User: What surface of the target does the binder cover?

Reply: The target is a DUF4174 domain-containing protein from Cytophagales. The binder, a 77-residue minibinder, covers the edge of a strand and the neighbouring helices, where hydrophobic patches lie among charged side chains. Structures and outcomes here all come from computation, and none has been measured.

User: These are the sequences.

Target: MESVGNQTKSLKAILDEKKDQRRVLLIYGRDDAQHFTIDQQESLNEFRDQLEERDTDVIVLIASTVTEPDRWYLMHSDFKLNPAEDFVGWLVGKDGTVKTSFTSPMAPQELFRIIDDMPMRQQEK

Starting binder: MSLLEIFKRYLSRKYGRRAEAVEITSKPIRHKGSEKVQIHIDALDEGGELPSDGYVMNKRQLARQVRKALRRERRRQ

Co-folded model of the target and the binder:
Amino acid sequence: MESVGNQTKSLKAILDEKKDQRRVLLIYGRDDAQHFTIDQQESLNEFRDQLEERDTDVIVLIASTVTEPDRWYLMHSDFKLNPAEDFVGWLVGKDGTVKTSFTSPMAPQELFRIIDDMPMRQQEK
Amino acid sequence: MSLLEIFKRYLSRKYGRRAEAVEITSKPIRHKGSEKVQIHIDALDEGGELPSDGYVMNKRQLARQVRKALRRERRRQ
């Protein structure tokens, strides 16, 4: 039996497991520009129940902690990461597709408006 | 027990329902001219590390989050 817990689960695998179950707010920030990720995190504090009501997980990535395979995946997939950006956020629907992206922190109310317009969200109501 | 420790224990229980192991770490930071705490949530399952989440909040926000957490825990019981 091979050692368990020595492997880091890839970002793609993490997102694939969430398909049909969870939406994902994926946040990426450069180490020297972390004030954007901090701003986004702080803005979400008072909206955690509303995120949960919409089955939305938050994932925060700091550029230095992103593995080389995960960075490649973000750059060469529908995420289309430009690693020179200080901050990028993506909203991933339950179908696993990127619904929107943004390069500055998004107000939670706008995030919820985008989610609430999704066809799958309207069926959940 | 400090408010921070209370909140970290709450997060450990919340995320521990879906993970094999959870590590909650925190550090003080200064952001926009005020003292805040940054909390990192790291979790593991059989396949490895799960997605990270976190909080950034000042003392008042922390107190509010603790009150909400304690209310939720009472409702579960």

Call the best design so far the template, and compare each candidate with it. Does Y15P make the association less stable?

Reply: Yes, it is predicted to be far less stable. Binder Y15, in the first helix, only grazes target R48, yet with proline no reliable complex emerges. Proline cannot donate a backbone hydrogen bond, so it probably disrupts the helix. The starting design remains the template.

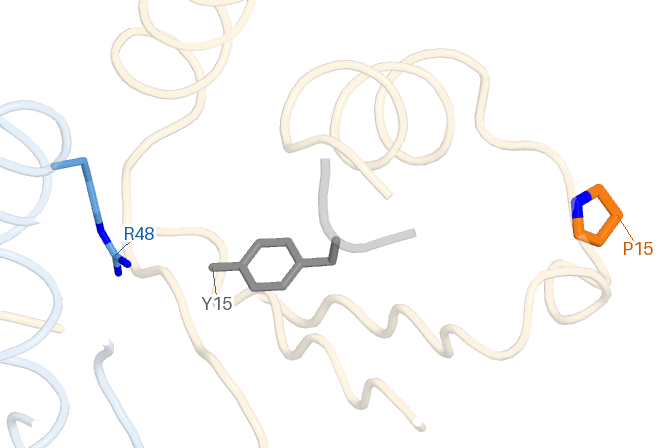
Y15P laid onto the earlier pose near target R48, with the old side chain gray, the new one orange and target residues blue. Each close-up shows one of several predicted models, with close polar atoms joined by dashes; a bond that most other predictions lack is treated as absent in the text.

User: Is P51K+V56D a tighter or a looser binder?

Reply: Much looser, by prediction, with no trustworthy pose. In the binder's third strand, P51 rests against target I14 and I59, and V56 against target I38 and Q41. Charges may suit these largely hydrophobic spots poorly, though neither substitution can be blamed individually. Both are dropped.

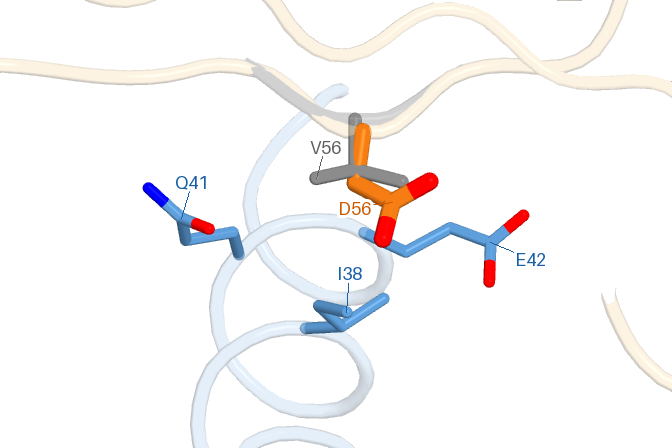
V56D laid onto the earlier pose, with target I38, Q41 and E42.

User: Is K32R+E49L an upgrade or a downgrade?

Reply: A predicted upgrade. Binder loop position 32 keeps its salt bridge to target D39, while loop position 49 goes from brushing target Q7, T8 and K9 to brushing just T8. Binder P51 loses its packing on target I59, and binder S52 its backbone hydrogen bond to target V60. These contacts don't explain the gain or show which substitution supplies it. Both enter the template.

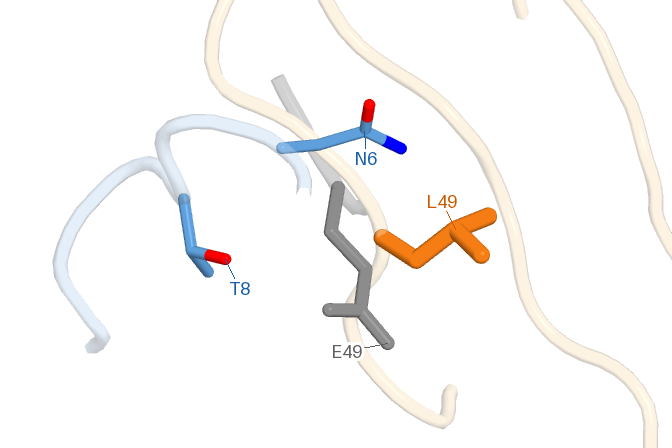
E49L, with target N6 and T8.

User: Should we expect R75A to improve the binder?

Reply: No, expect no meaningful change. Neither side chain at this position in the binder's second helix makes lasting contact with the target. Binder L50 gains packing against target K9, to no evident benefit. R75 stays.

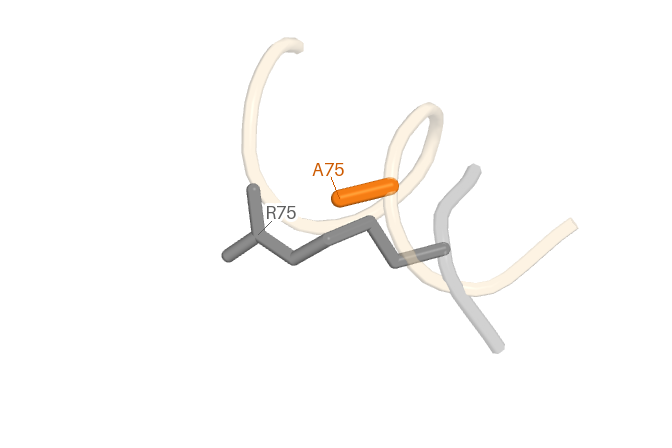
R75A, with no target residue close enough to draw.

User: Does P51N destabilize the association?

Reply: No, the modelled association becomes more stable. The template's proline only skims target I59 and V60, whereas asparagine lies against target D57. Binder L50 gains a backbone hydrogen bond to target K18, and binder S52 regains backbone pairing with target V60, although binder V56 loses contact with target Q41. Asparagine may let the strand settle better along the target's edge. It joins the template.

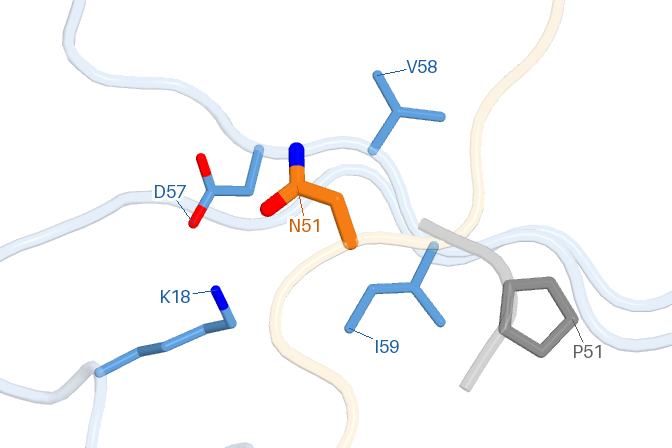
P51N, with the old binder laid onto the new pose beside target K18, D57, V58 and I59.

User: Does D53E bind more tightly or more loosely?

Reply: Far more loosely, the predictions say. Both acids, in the binder's third strand, form a salt bridge with target R48 and touch target V58. The one loss is binder R18's packing against target R22, which hardly explains so large a decline. Glutamate's extra length may fit poorly here, and D53 stays.

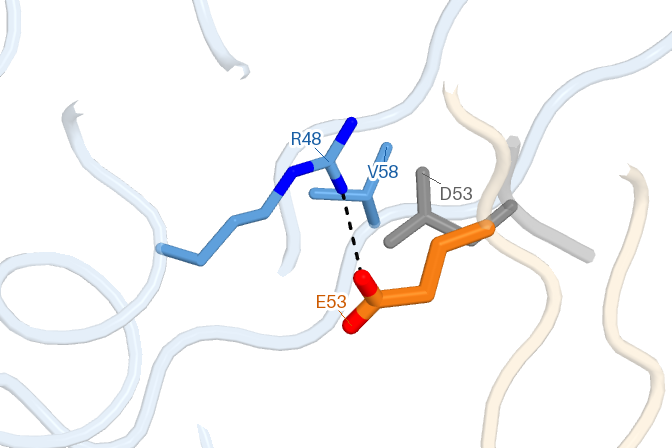
D53E, with target R48 and V58.

User: Would R72M be an upgrade or a downgrade?

Reply: Neither; it is a predicted sideways move. Methionine gives up the salt bridge from the binder's second helix to target D49. Binder K68 switches from target E46 to D49, perhaps compensating in part. The template is unchanged.

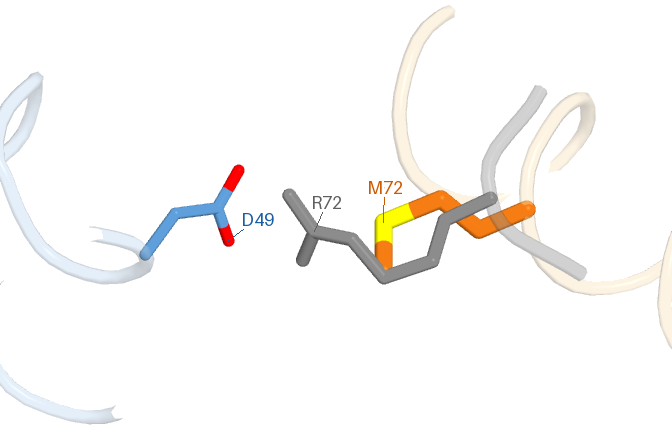
R72M, with target D49.

User: If we introduce R18W+I29L+G47R, should the binder improve?

Reply: No, expect a steep decline, with no dependable pose. In the template, R18 of the first helix pairs with target D57, I29 of the first strand sits against target I38, and loop residue G47 shares a backbone hydrogen bond with target K9. Tryptophan cannot keep the salt bridge, leucine reshapes the packing, and arginine brings positive charge near a lysine. Any of these could be responsible, and none is kept.

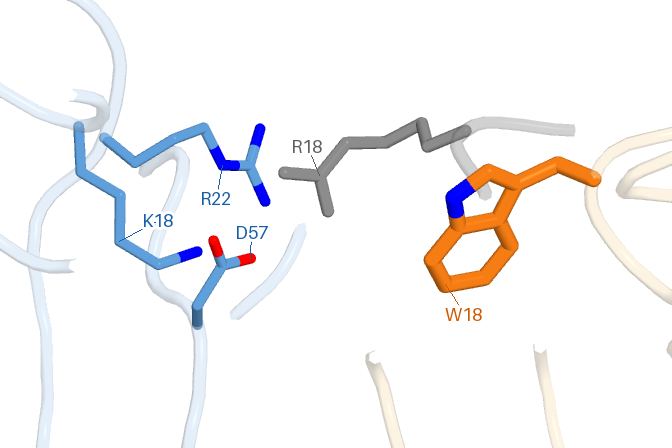
R18W laid onto the earlier pose, with target K18, R22 and D57.

User: Is the association less stable with R72V?

Reply: No, computed stability is about the same. The bridge to target D49 disappears again, as does the one between binder K68 and target E46, this time without a replacement. These bridges seem to add little, perhaps because water competes for the charges. R72 stays for this comparison's lack of gain.

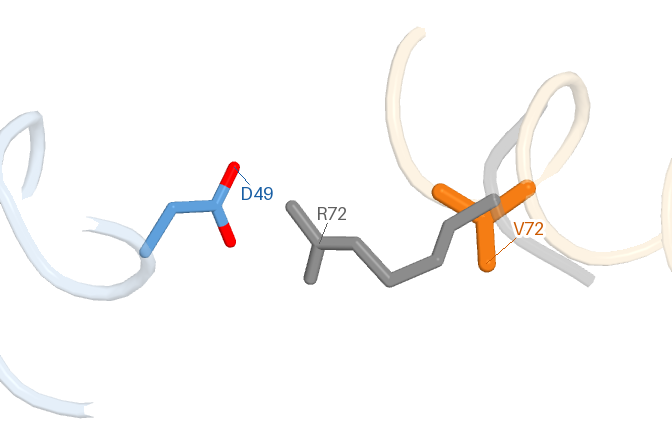
R72V, with target D49.

User: Is L50I tighter or looser than the template?

Reply: Tighter, as modelled. Both residues hydrogen-bond to target K18 through their backbone. Binder V56 recovers its contact with target Q41, while binder S52 loses one hydrogen bond to target V60 but keeps its backbone pairing. Isoleucine branches close to the backbone and favors extended conformations, so it may steady the third strand. I50 is carried forward.

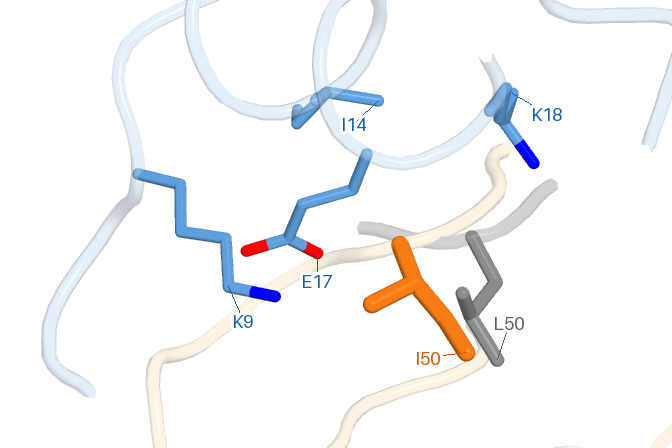
L50I, with target K9, I14, E17 and K18.

User: For binding, is R32W an upgrade or a downgrade?

Reply: A large predicted downgrade. Tryptophan in this binder loop still touches target D39 and hydrogen-bonds to it, but the salt bridge is gone. Lysine and arginine both make that bridge, which suggests the site wants a positive charge, though the ring's bulk may also hurt. R32 stays.

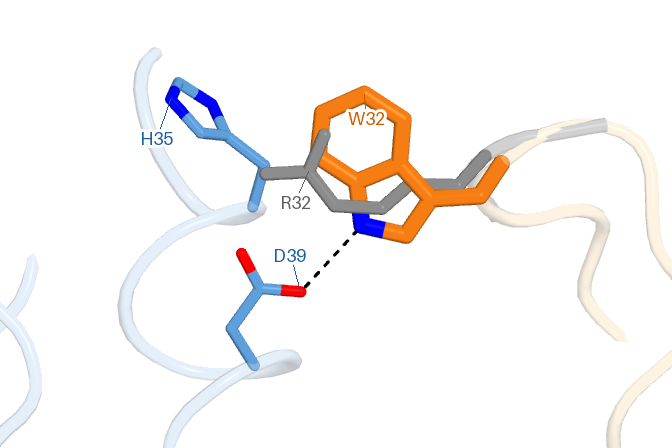
R32W, with target H35 and D39.

User: Should we expect improvement from E35D+G47D+R72K?

Reply: Yes, improvement is expected. Binder G47 makes only glancing contacts in the current template, whereas D47 lies against target K9, where a negative charge is plausibly welcome. Binder position 35, in the second strand, stays clear of the target, and K72 preserves the bridge to target D49. D47 offers the visible new contact, but its effect isn't isolated. All three enter the template.

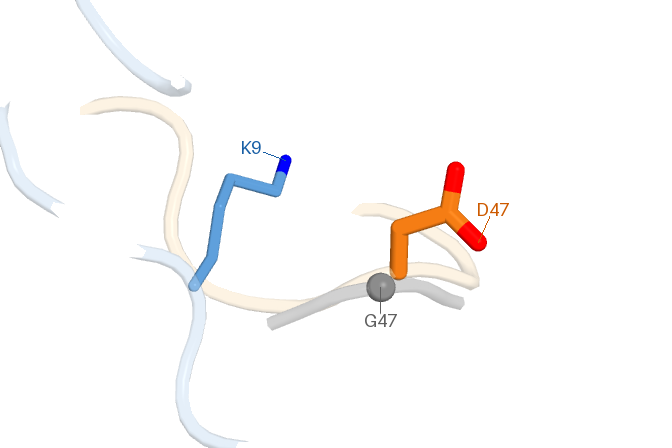
G47D, with target K9.

User: Does R13K+K14E+S52K make the complex less stable?

Reply: No, predicted stability barely moves. In the binder's first helix, position 13 has no lasting target contact either way, and position 14 loses only a faint touch on target R48. Binder K52 keeps serine's backbone bond to target V60. None is adopted.

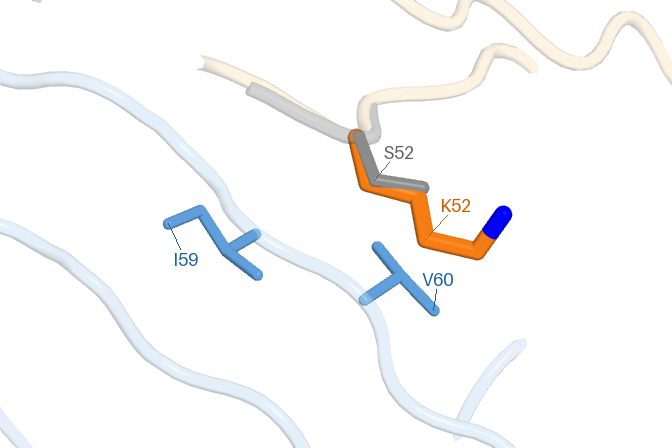
S52K, with target I59 and V60.

User: Is S52K alone tighter or looser?

Reply: Neither; predicted affinity matches the template. The hydrogen bond to target V60 joins backbone to backbone, so lysine can make it as readily as serine. S52 stays.

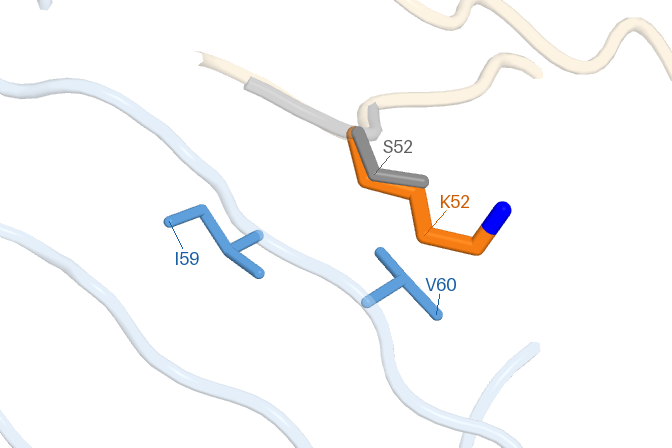
S52K on its own, with target I59 and V60.

User: Is Y55I an upgrade or a downgrade?

Reply: A major downgrade in the predictions, leaving no credible pose. Binder Y55, in the third strand, lies against target R48. An aromatic ring gives arginine a broad, favorable surface that isoleucine cannot offer, and it may also support the binder's fold. Y55 stays.

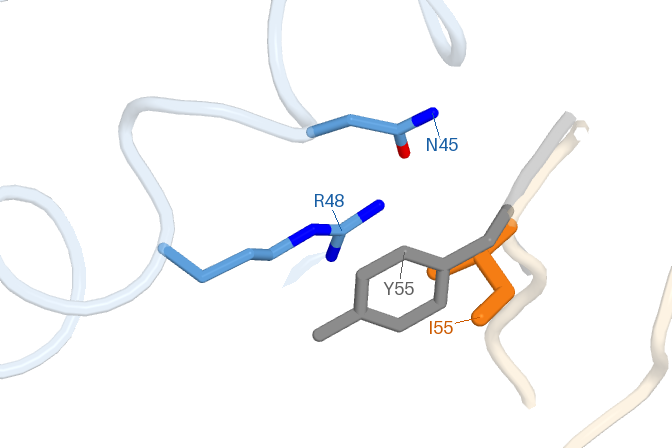
Y55I laid onto the earlier pose, with target N45 and R48.

User: Would L44F be expected to improve the binder?

Reply: No, expect much the same binding. Neither leucine nor phenylalanine at this second-strand position engages the target consistently, and the binder appears to tolerate the ring. L44 is retained.

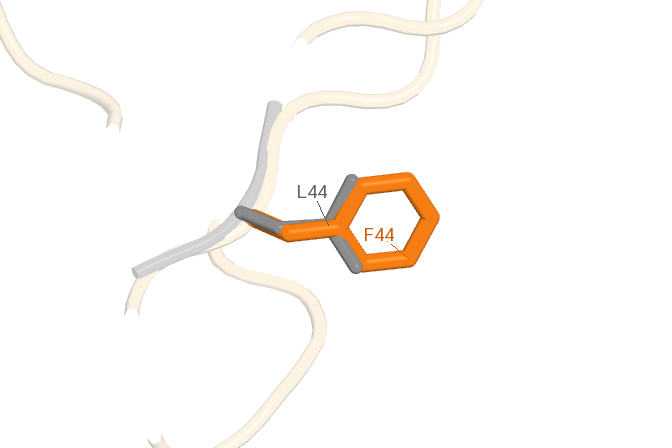
L44F, with no target residue near enough to draw.

User: Does M1Q reduce the stability of the association?

Reply: No, modelled stability is essentially unchanged. The binder's first residue makes no persistent target contact as methionine or glutamine, so its polarity probably matters little. M1 stays.

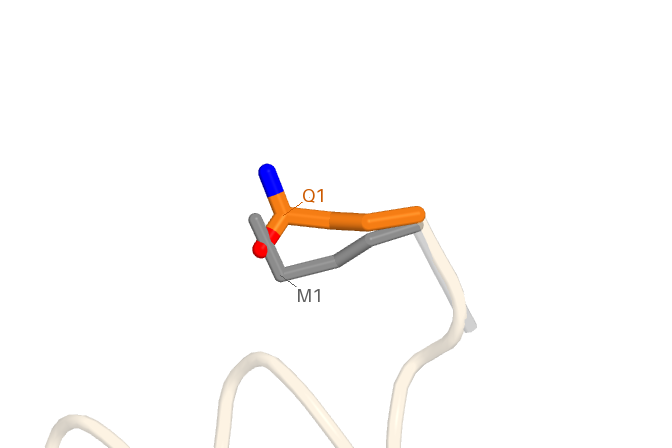
M1Q, with no target residue within drawing range.

User: Is the N51S candidate tighter or looser?

Reply: Looser, by prediction. In this template, binder N51 lightly touches target K18, D57, V58 and I59, while the shorter serine reaches only V58 and I59. Asparagine's reach may help, although such faint contacts are thin evidence. N51 stays.

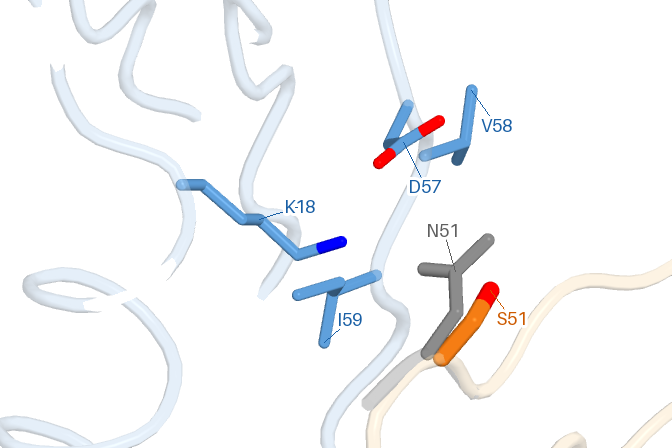
N51S, with target K18, D57, V58 and I59.

User: Is S12A+H40D+S52K an upgrade or a downgrade?

Reply: A severe predicted downgrade, with no convincing pose. Binder S12, in the first helix, and H40, in the second strand, have no regular target contacts. S52K alone is neutral, which points to S12A, H40D or the combination, perhaps acting through the binder's fold. None is kept.

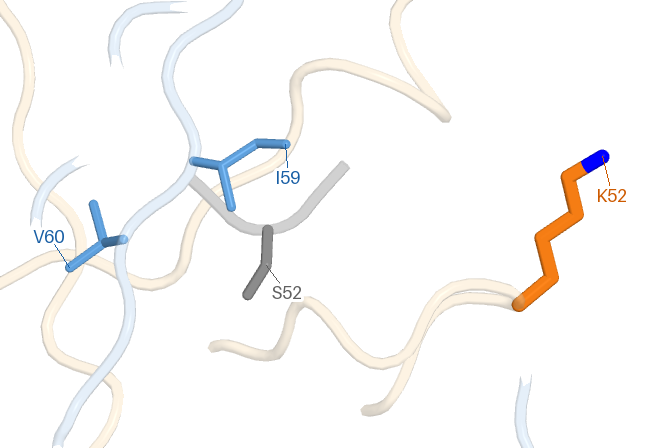
S52K laid onto the earlier pose, with target I59 and V60.

User: Which design is best overall?

Reply: The one carrying K32R+E35D+G47D+E49L+L50I+P51N+R72K. It is predicted to bind far better than the starting design, and its interface is modelled with confidence.

Final binder: MSLLEIFKRYLSRKYGRRAEAVEITSKPIRHRGSDKVQIHIDALDEDGLINSDGYVMNKRQLARQVRKALRKERRRQ

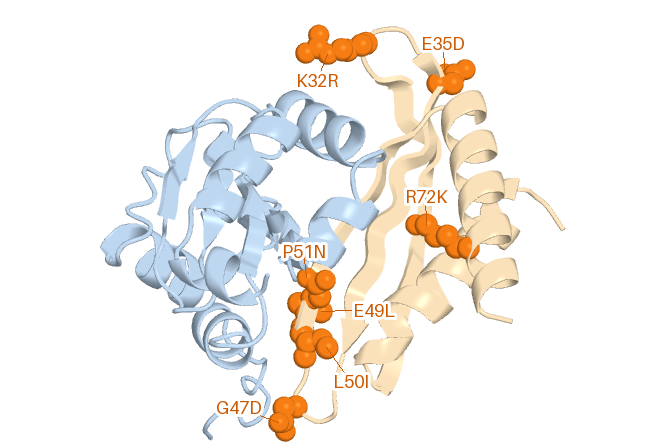
The whole final complex, with the target pale blue, the binder pale orange and side chains that differ from the start as orange spheres.

User: What does this target want from a binder?

Reply: The predictions favor a well-seated third strand, with branched isoleucine at binder position 50 and asparagine, over proline or serine, at 51. Position 52 pairs with target V60 through its backbone and accepts serine or lysine. Target R48 is best met by a short acid at binder position 53 and an aromatic ring at 55. Binder V56 and I29 cover target I38, and binder L49 rests on target I14, suggesting hydrophobic side chains at these positions, though none is tested alone.

Around that core, the predictions favor a positive residue at binder position 32, facing target D39. The best design also pairs binder R18 with target D57 and binder K36 with target E42, and sets binder D45 and D47 by target K9, with their individual worth unresolved. The bridge from binder position 72 to target D49 looks dispensable, and the substitutions at binder positions 1, 44 and 75 make little difference.

The predictions argue against proline at binder position 15, tryptophan at 32, glutamate at 53, isoleucine at 55, and charging 51 and 56 together. Even substitutions that keep the same charge, or lie away from the interface, can carry a large predicted cost.